# Designing a minibinder for an Immunity protein 30 domain: a tour of the interface

The surface in question is a mostly helical face of the target. Its greasy part centers on Y9, L10, F13, I17, M20 and I45, with charged residues such as E6, D31, E44, E54 and R90 around it. The target is an Immunity protein 30 domain-containing protein from Tumebacillus, and the binder is a 63-residue minibinder. In the starting design, binder helices 1 and 3 cover most of the greasy part, while a long acidic loop runs past R90.

All structures and outcomes here are computed: the effects on binding may sound sensible, but they are predictions, not measurements.

Target sequence: MGITTEELYLRDFEVAIESMMNLGEESLISDLCLGFDDSAEHDEIMFGLVHAIECLDRVFGQEVALRKLAVSLPTLFPHAKGWAVILNKRILNHAPSLIIYAEVVKNLDPDKKELITSLIREIRDEPSRKFETKGATFIAYM

Starting binder sequence: MDPALRKALLRFLRQLAEQAPYSDDPDDDDGPEGARRRIEELSDEQLETLLEIFLRIDRRARR

The two are predicted to dock like this:
Amino acid sequence: MGITTEELYLRDFEVAIESMMNLGEESLISDLCLGFDDSAEHDEIMFGLVHAIECLDRVFGQEVALRKLAVSLPTLFPHAKGWAVILNKRILNHAPSLIIYAEVVKNLDPDKKELITSLIREIRDEPSRKFETKGATFIAYM
Amino acid sequence: MDPALRKALLRFLRQLAEQAPYSDDPDDDDGPEGARRRIEELSDEQLETLLEIFLRIDRRARR
Repeated sequence: MGITTEELYLRDFEVAIESMMNLGEESLISDLCLGFDDSAEHDEIMFGLVHAIECLDRVFGQEVALRKLAVSLPTLFPHAKGWAVILNKRILNHAPSLIIYAEVVKNLDPDKKELITSLIREIRDEPSRKFETKGATFIAYM
Repeated sequence: MDPALRKALLRFLRQLAEQAPYSDDPDDDDGPEGARRRIEELSDEQLETLLEIFLRIDRRARR
């Protein structure tokens, strides 16, 4: 009896994990970003993608991973803008990441810099004011 | 979903959540316990959806 469909999925998944977490393919962060969708019914699925991207700091180093993320962020607009907001909020909530990310974004080409800076301004200005100080800190580096 | 596959996928998701950078901010919805709760709440249908997303990403990355 040959390999079942379920055995093929397990094998494929194990290969995918090894590739993502041990080899660090150049396009991996951009490919993960393409998986986001604001119309997904359950946030839990999208948080799997968020955590995968964040764990790639260990594979690429924090600065390189954040640069790859920043370069990929335009692909989330407009259909996954909500997840772009969540990714940026998590960066703002981690002070070492905020500092490195601000330096990365400061040095991006003008169109990407403006897109991300504009997004951070929206986060800073949210009615809750939860990100008012952290957003202002980021903007001061621009 | 195949039990071995389900176990492997959940183990991977838990490892990602454990290694994620969390802040001390009590308003961070995705702290370690929140992340674990979200993983525990995933249905088999949701796990299958997430599996297909990861497999699609891997196929795309290898083209």

Each step changes the parent sequence, meaning the best design so far.

## The start of helix 3 and the acidic loop

The first mutation is Q46L, near the start of helix 3. In the parent sequence, binder Q46 hydrogen-bonds to target H42 and also rests against I45. With Q46L, binding is predicted to come out far weaker than for the parent sequence, which stays as it was. The model finds no reliable placement for the mutant, so there are no new contacts to read. A likely factor is that leucine cannot hydrogen-bond to H42 through its side chain.

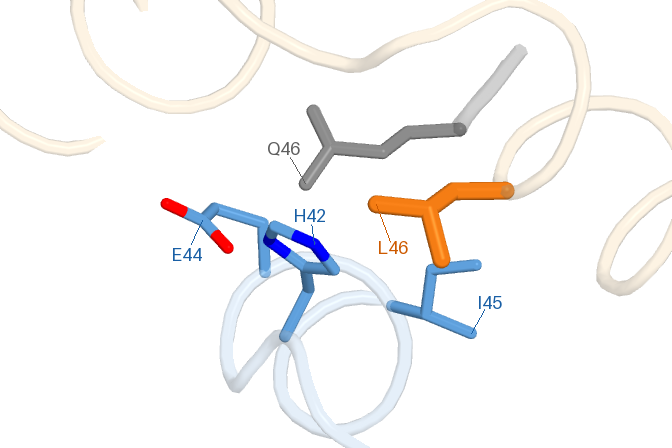
Close-up of Q46L near target residues H42, E44 and I45, with the old side chain in gray, the new one in orange and the target in blue. Dashes in these pictures mark polar contacts in a single prediction; the text goes by what most predictions agree on, which may be fewer bonds.

Next comes D27E, in the acidic loop. Binder D27 makes only slight contact with target K130. With D27E introduced, the predicted affinity of the binder for the target falls by a large margin, and the parent sequence is kept. Again no trustworthy pose comes back. Glutamate has the same charge and is just one carbon longer, so the contacts don't explain a drop this big.

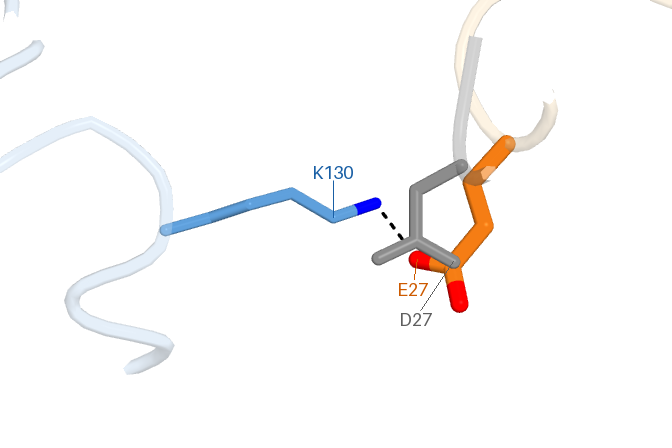
Close-up of D27E beside target residue K130.

The next step pairs D30E with R60V. Binder D30, in the loop, forms a salt bridge with target R90 and touches F47. Binder R60, late in helix 3, lies against D31 and L34. The double mutant's affinity probably sinks far below the parent sequence's, so neither mutation is carried forward. The pose is unreliable here too. Valine does remove a positive charge from beside D31, which may hurt, but the two changes came together and the blame can't be divided.

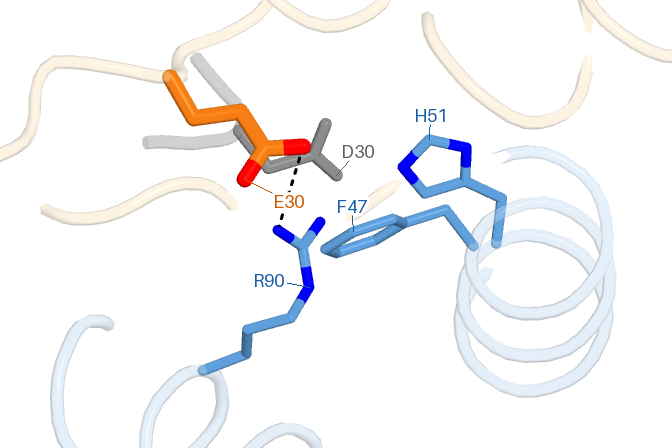
Close-up of D30E near target residues F47, H51 and R90.

## Helix 3 and the turn before it

I57R sits in the second half of helix 3, where binder I57 touches target D31 and L32. There is reason to expect that I57R makes binding to the target much weaker, and the parent sequence stands. No dependable pose shows where the arginine goes. It could in principle pair with D31, so the likelier problem is a large charged group replacing a greasy one next to L32.

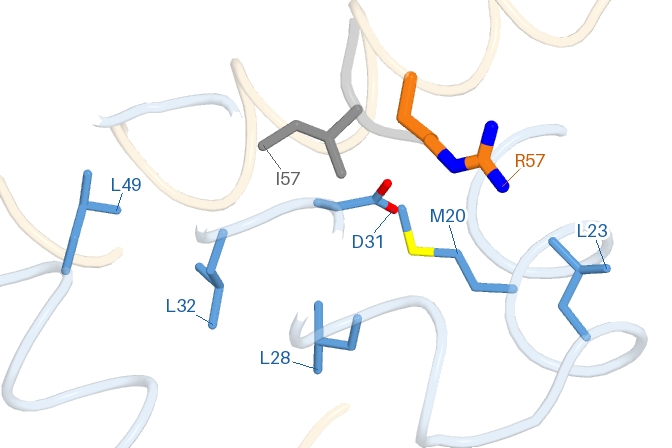
Close-up of I57R near target residues M20, L23, L28, D31, L32 and L49.

L42M changes the loop just before helix 3, where binder L42 leans on target E44. With L42M, binding is predicted to come out far stronger than for the parent sequence, so M42 is carried forward. M42 keeps E44 and adds I45. Elsewhere, Q46 gains a hydrogen bond to E44, F54 reaches A52, and D58 hydrogen-bonds to S19. Methionine's longer, flexible side chain probably helps it reach I45 as well.

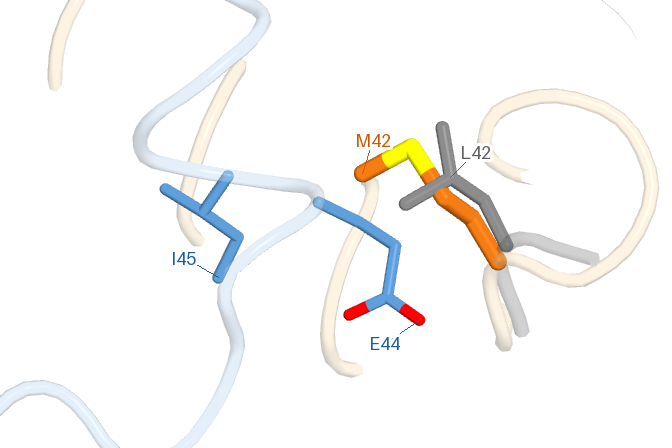
Close-up of L42M beside target residues E44 and I45.

F54P and R59Q come together, both in helix 3. Binder F54 fits among target M20, L32 and A52, while R59 has no lasting contact with the target. With the pair introduced, the predicted affinity falls sharply, and the parent sequence, with M42, remains. There is no reliable pose to compare. Proline tends to break helices and also lacks the aromatic ring, so F54P is the natural suspect, though no variant tests it alone.

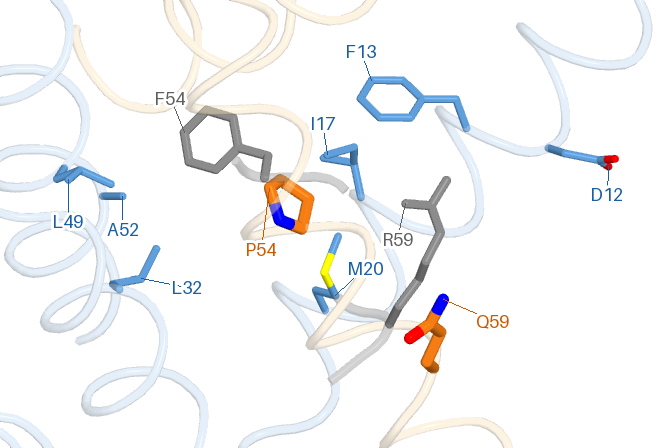
Close-up of F54P and R59Q near target residues D12, F13, I17, M20, L32, L49 and A52.

## The loop after helix 1, and helix 1 itself

D24G is in the loop that follows helix 1, where binder D24 only grazes target N93. The D24G variant's affinity probably rises above the parent sequence's by a clear margin, and G24 is kept. The backbone of G24 now hydrogen-bonds to N93. Nearby, A17 and A20 settle against H51 and Y22 meets E54, while P21 loses H94, S23 loses its packing on N93, and Q46 loses its bond to H42. Glycine's small size and flexibility may let the loop come in closer.

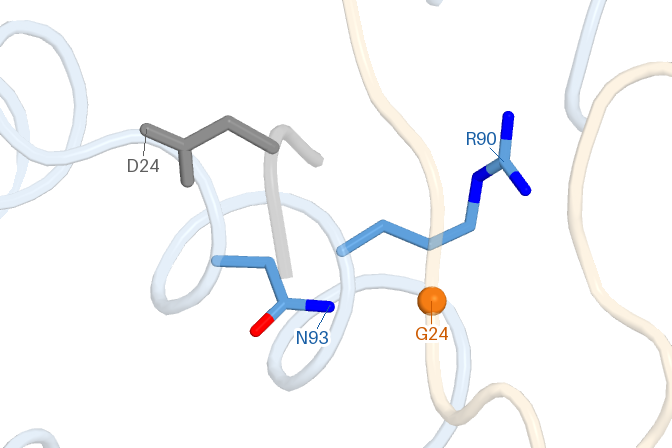
Close-up of D24G near target residues R90 and N93, with the old binder laid onto the new pose.

D2E is at the binder's N-terminal end, where D2 lies against target E6. There is reason to expect that D2E makes binding neither stronger nor weaker, so D2 stays. E2 still touches E6, and the two negative charges sit close together. Q46 regains its bond to H42. Swapping one acid for another leaves the local chemistry much the same, which fits the flat prediction.

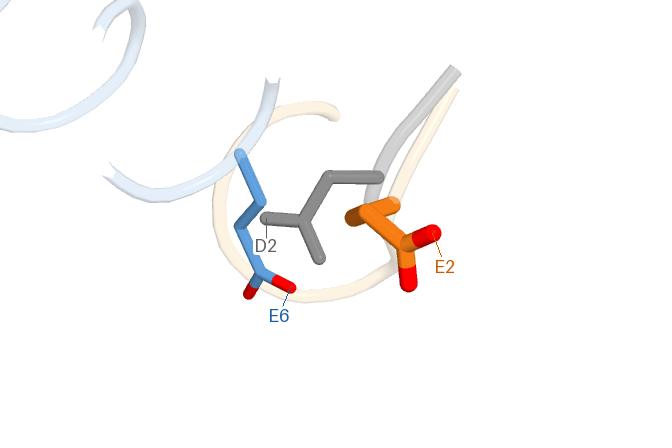
Close-up of D2E beside target residue E6.

Now A4V in helix 1 is combined with Y22F in the loop. Binder A4 has a faint contact with target L10. Y22 is far busier: it touches E54, R90, I91, H94 and S97, its side chain hydrogen-bonds to D57, Q62 and S97, and its backbone bonds to R90. With both mutations, binding is predicted to come out far weaker than for the parent sequence, which is retained. The model gives no firm pose. Phenylalanine has no hydroxyl for those side-chain hydrogen bonds, a plausible cause, but A4V could contribute.

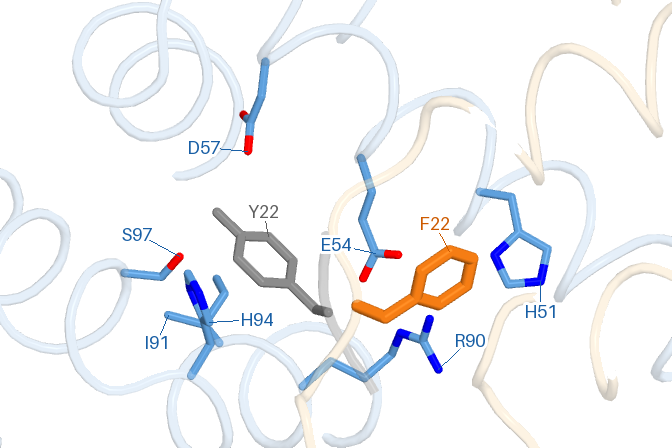
Close-up of Y22F near target residues H51, E54, D57, R90, I91, H94 and S97.

S23K is next door. Binder S23 hydrogen-bonds to target N93 through its backbone. With S23K introduced, the predicted affinity drops by a large margin, and S23 is kept. K23 still makes that backbone bond. Y22 gains packing on D57, D28 a salt bridge with K130, and D30 a backbone bond to R90. Against that, A20 leaves H51, Y22 loses its bond to Q62, and G24 loses its backbone bond to N93. Those losses may matter, but the contacts don't clearly account for the size of the fall.

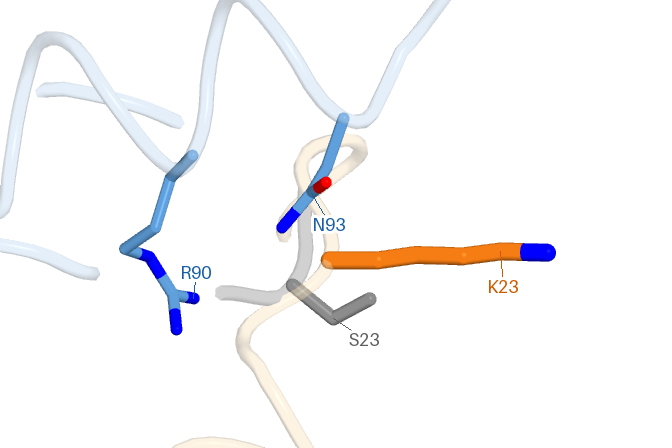
Close-up of S23K beside target residues R90 and N93.

This step joins L9F in helix 1 with Y22R in the loop. Binder L9 rests on target F13, and Y22 has the wide set of contacts described above. The double mutant's affinity probably rises clearly above the parent sequence's, so F9 and R22 are both carried forward. F9 still covers F13. R22 forms salt bridges with E54 and D57, keeps a side-chain bond to S97, and bonds through its backbone to E54 and R90. Elsewhere D58 bonds to S19 again, whereas L16 loses H51 and G24 loses its bond to N93. Arginine's positive charge suits the acidic pair E54 and D57, though L9F may share the credit.

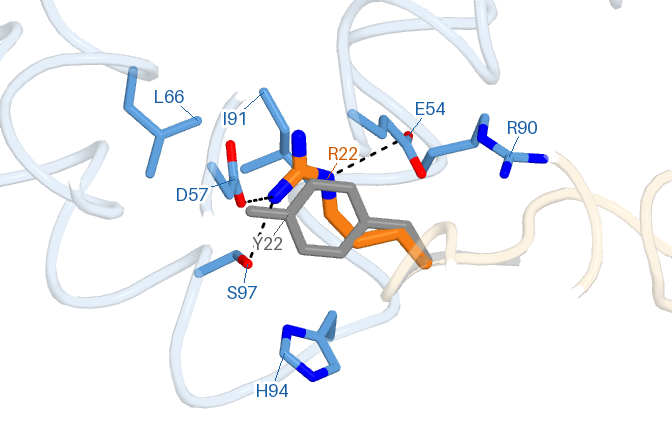
Close-up of Y22R near target residues E54, D57, L66, R90, I91, H94 and S97.

## Helix 2 and the N-terminal end of helix 1

R38A is in helix 2. Binder R38 makes a salt bridge with target D43 and lies along E44 and F47. There is reason to expect that R38A makes binding much weaker, and R38 stays. The mutant has no reliable pose. Alanine has neither the charge to pair with D43 nor the length to cover F47, a likely reason for the loss.

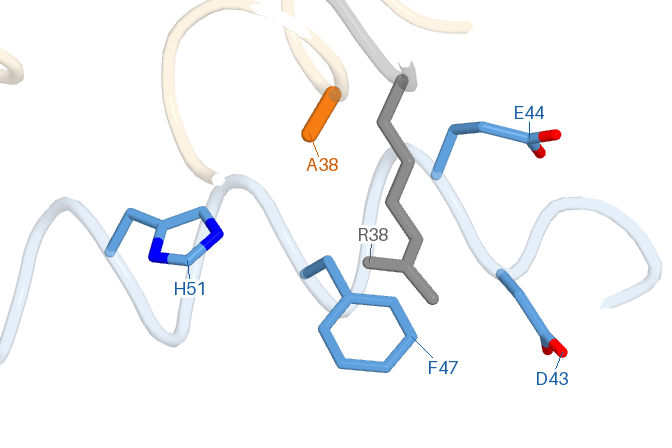
Close-up of R38A near target residues D43, E44, F47 and H51.

With A8W we return to helix 1, where binder A8 sits against target F13. With A8W, binding is predicted to come out about equal to the parent sequence, so A8 remains. W8 turns up beside E14, I17 and E18 instead. G24 regains its bond to N93 and L55 gains F13 and I17, but D2 loses E6, L5 loses Y9, and F9 loses F13. The large aromatic ring finds new neighbors, probably at the expense of older contacts.

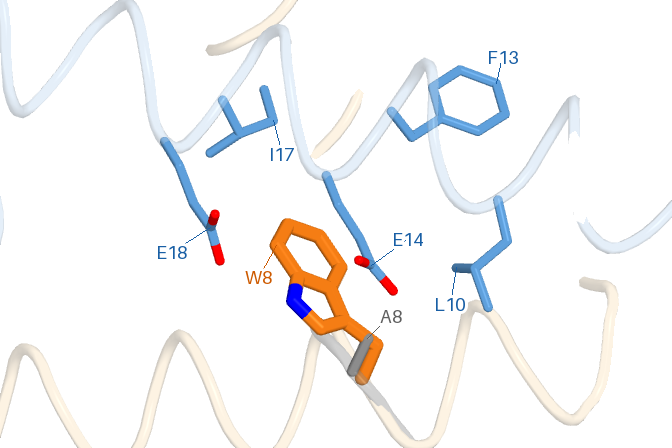
Close-up of A8W near target residues L10, F13, E14, I17 and E18.

R38S and E41S together revisit helix 2. Binder R38 has its salt bridge with target D43, while E41 sits near E44, negative beside negative. With both serines introduced, the predicted affinity falls by a large margin, and the parent sequence is unchanged. S38 touches only E44, and S41 scarcely meets it. D30, L50 and I57 pick up contacts, but D25 loses its salt bridge with K89, D2 loses E6, and L5 loses L10. Losing R38's charge is the likelier problem, since R38A alone also fares badly in the predictions.

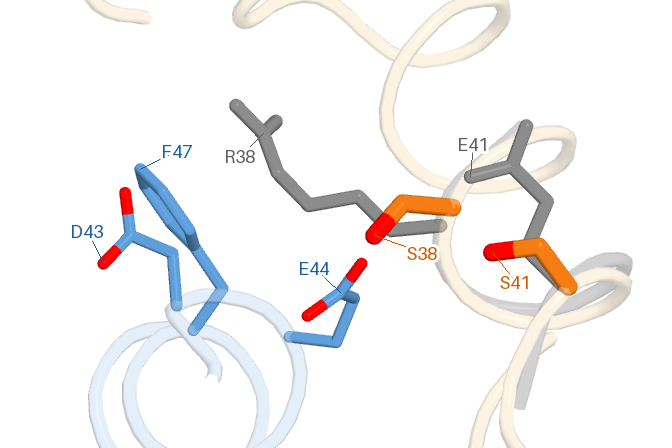
Close-up of R38S and E41S near target residues D43, E44 and F47.

## Back to the acidic loop and helix 3

D28L and D30N arrive together. Binder D28 is only loosely near target I86 and K89, while D30 holds its salt bridge with R90 and touches F47. The double mutant's affinity probably sinks far below the parent sequence's, and both aspartates stay. L28 has a weak contact with F47, and N30 has nothing lasting. D29 takes over a salt bridge with R90, yet L5 loses Y9 and L10. Asparagine is uncharged and cannot replace D30's salt bridge, which may be part of the cost, but D28L clouds the picture.

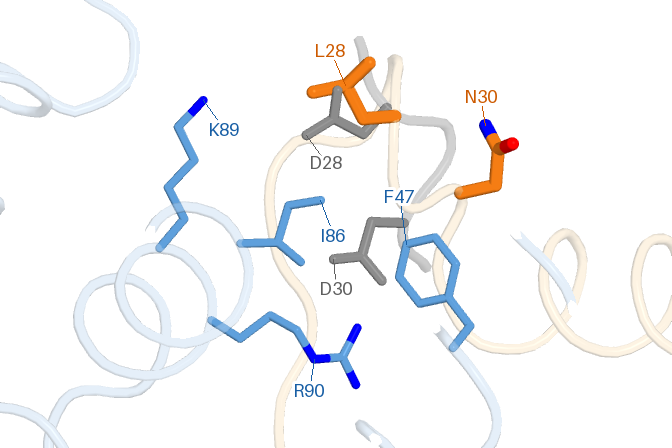
Close-up of D30N and D28L near target residues F47, I86, K89 and R90.

L51A is in helix 3, where binder L51 lies between target Y9 and F13. There is reason to expect that L51A leaves binding neither stronger nor weaker, so L51 is retained. A51 still touches F13 but no longer Y9, while L55 gains F13. D2 loses E6, and D58 loses S19. Perhaps L55 makes up for some of the greasy surface that the smaller alanine gives up.

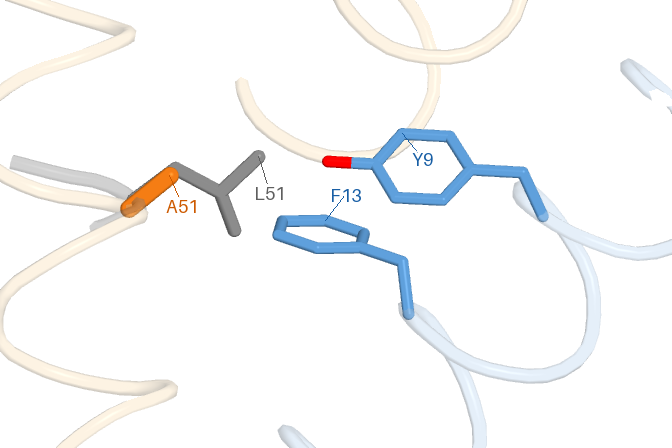
Close-up of L51A beside target residues Y9 and F13.

The best design overall is therefore the parent sequence that carries L9F, Y22R, D24G and L42M. It is predicted to bind far more strongly than the starting design.

Final binder sequence: MDPALRKAFLRFLRQLAEQAPRSGDPDDDDGPEGARRRIEEMSDEQLETLLEIFLRIDRRARR

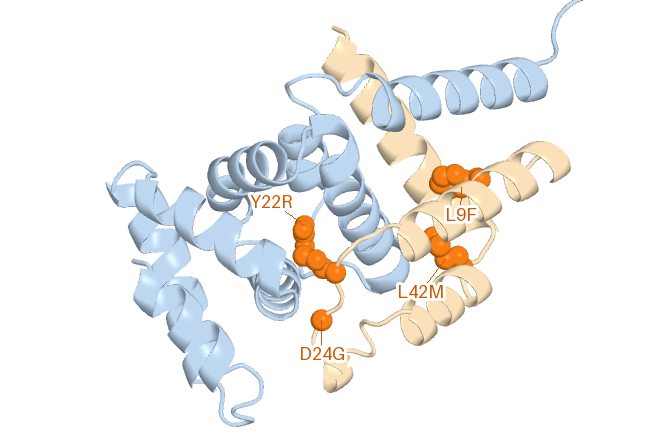
The whole final complex, with the target in pale blue, the binder in pale orange, and the side chains that differ from the start as orange spheres.

## What this target wants from a binder

The predictions favor greasy side chains against Y9, F13, I17, M20 and L32, supplied by helices 1 and 3. I57 should stay greasy rather than become arginine, and proline at F54 looks risky, though it was only tried alongside R59Q. Not every position is strict: L51 tolerates alanine, A8 tolerates tryptophan, and D2 tolerates glutamate, all with little predicted change.

Around I45, methionine at position 42 is favored over leucine, and position 46 does better with a polar glutamine than with leucine. R38 should keep its positive charge facing D43.

At position 22, the predictions favor a side chain that can hydrogen-bond or carry positive charge near E54, D57 and S97. Arginine looks best, though it came with L9F, and phenylalanine did poorly alongside A4V. Glycine suits position 24, while lysine at 23 is best avoided.

In the acidic loop, it seems wisest to leave D27 and D30 as aspartate. Even glutamate at 27 is predicted to cost a lot, for reasons the contacts don't show. Both replacements at D30 came with a second mutation, so its own share, including the salt bridge with R90, remains uncertain.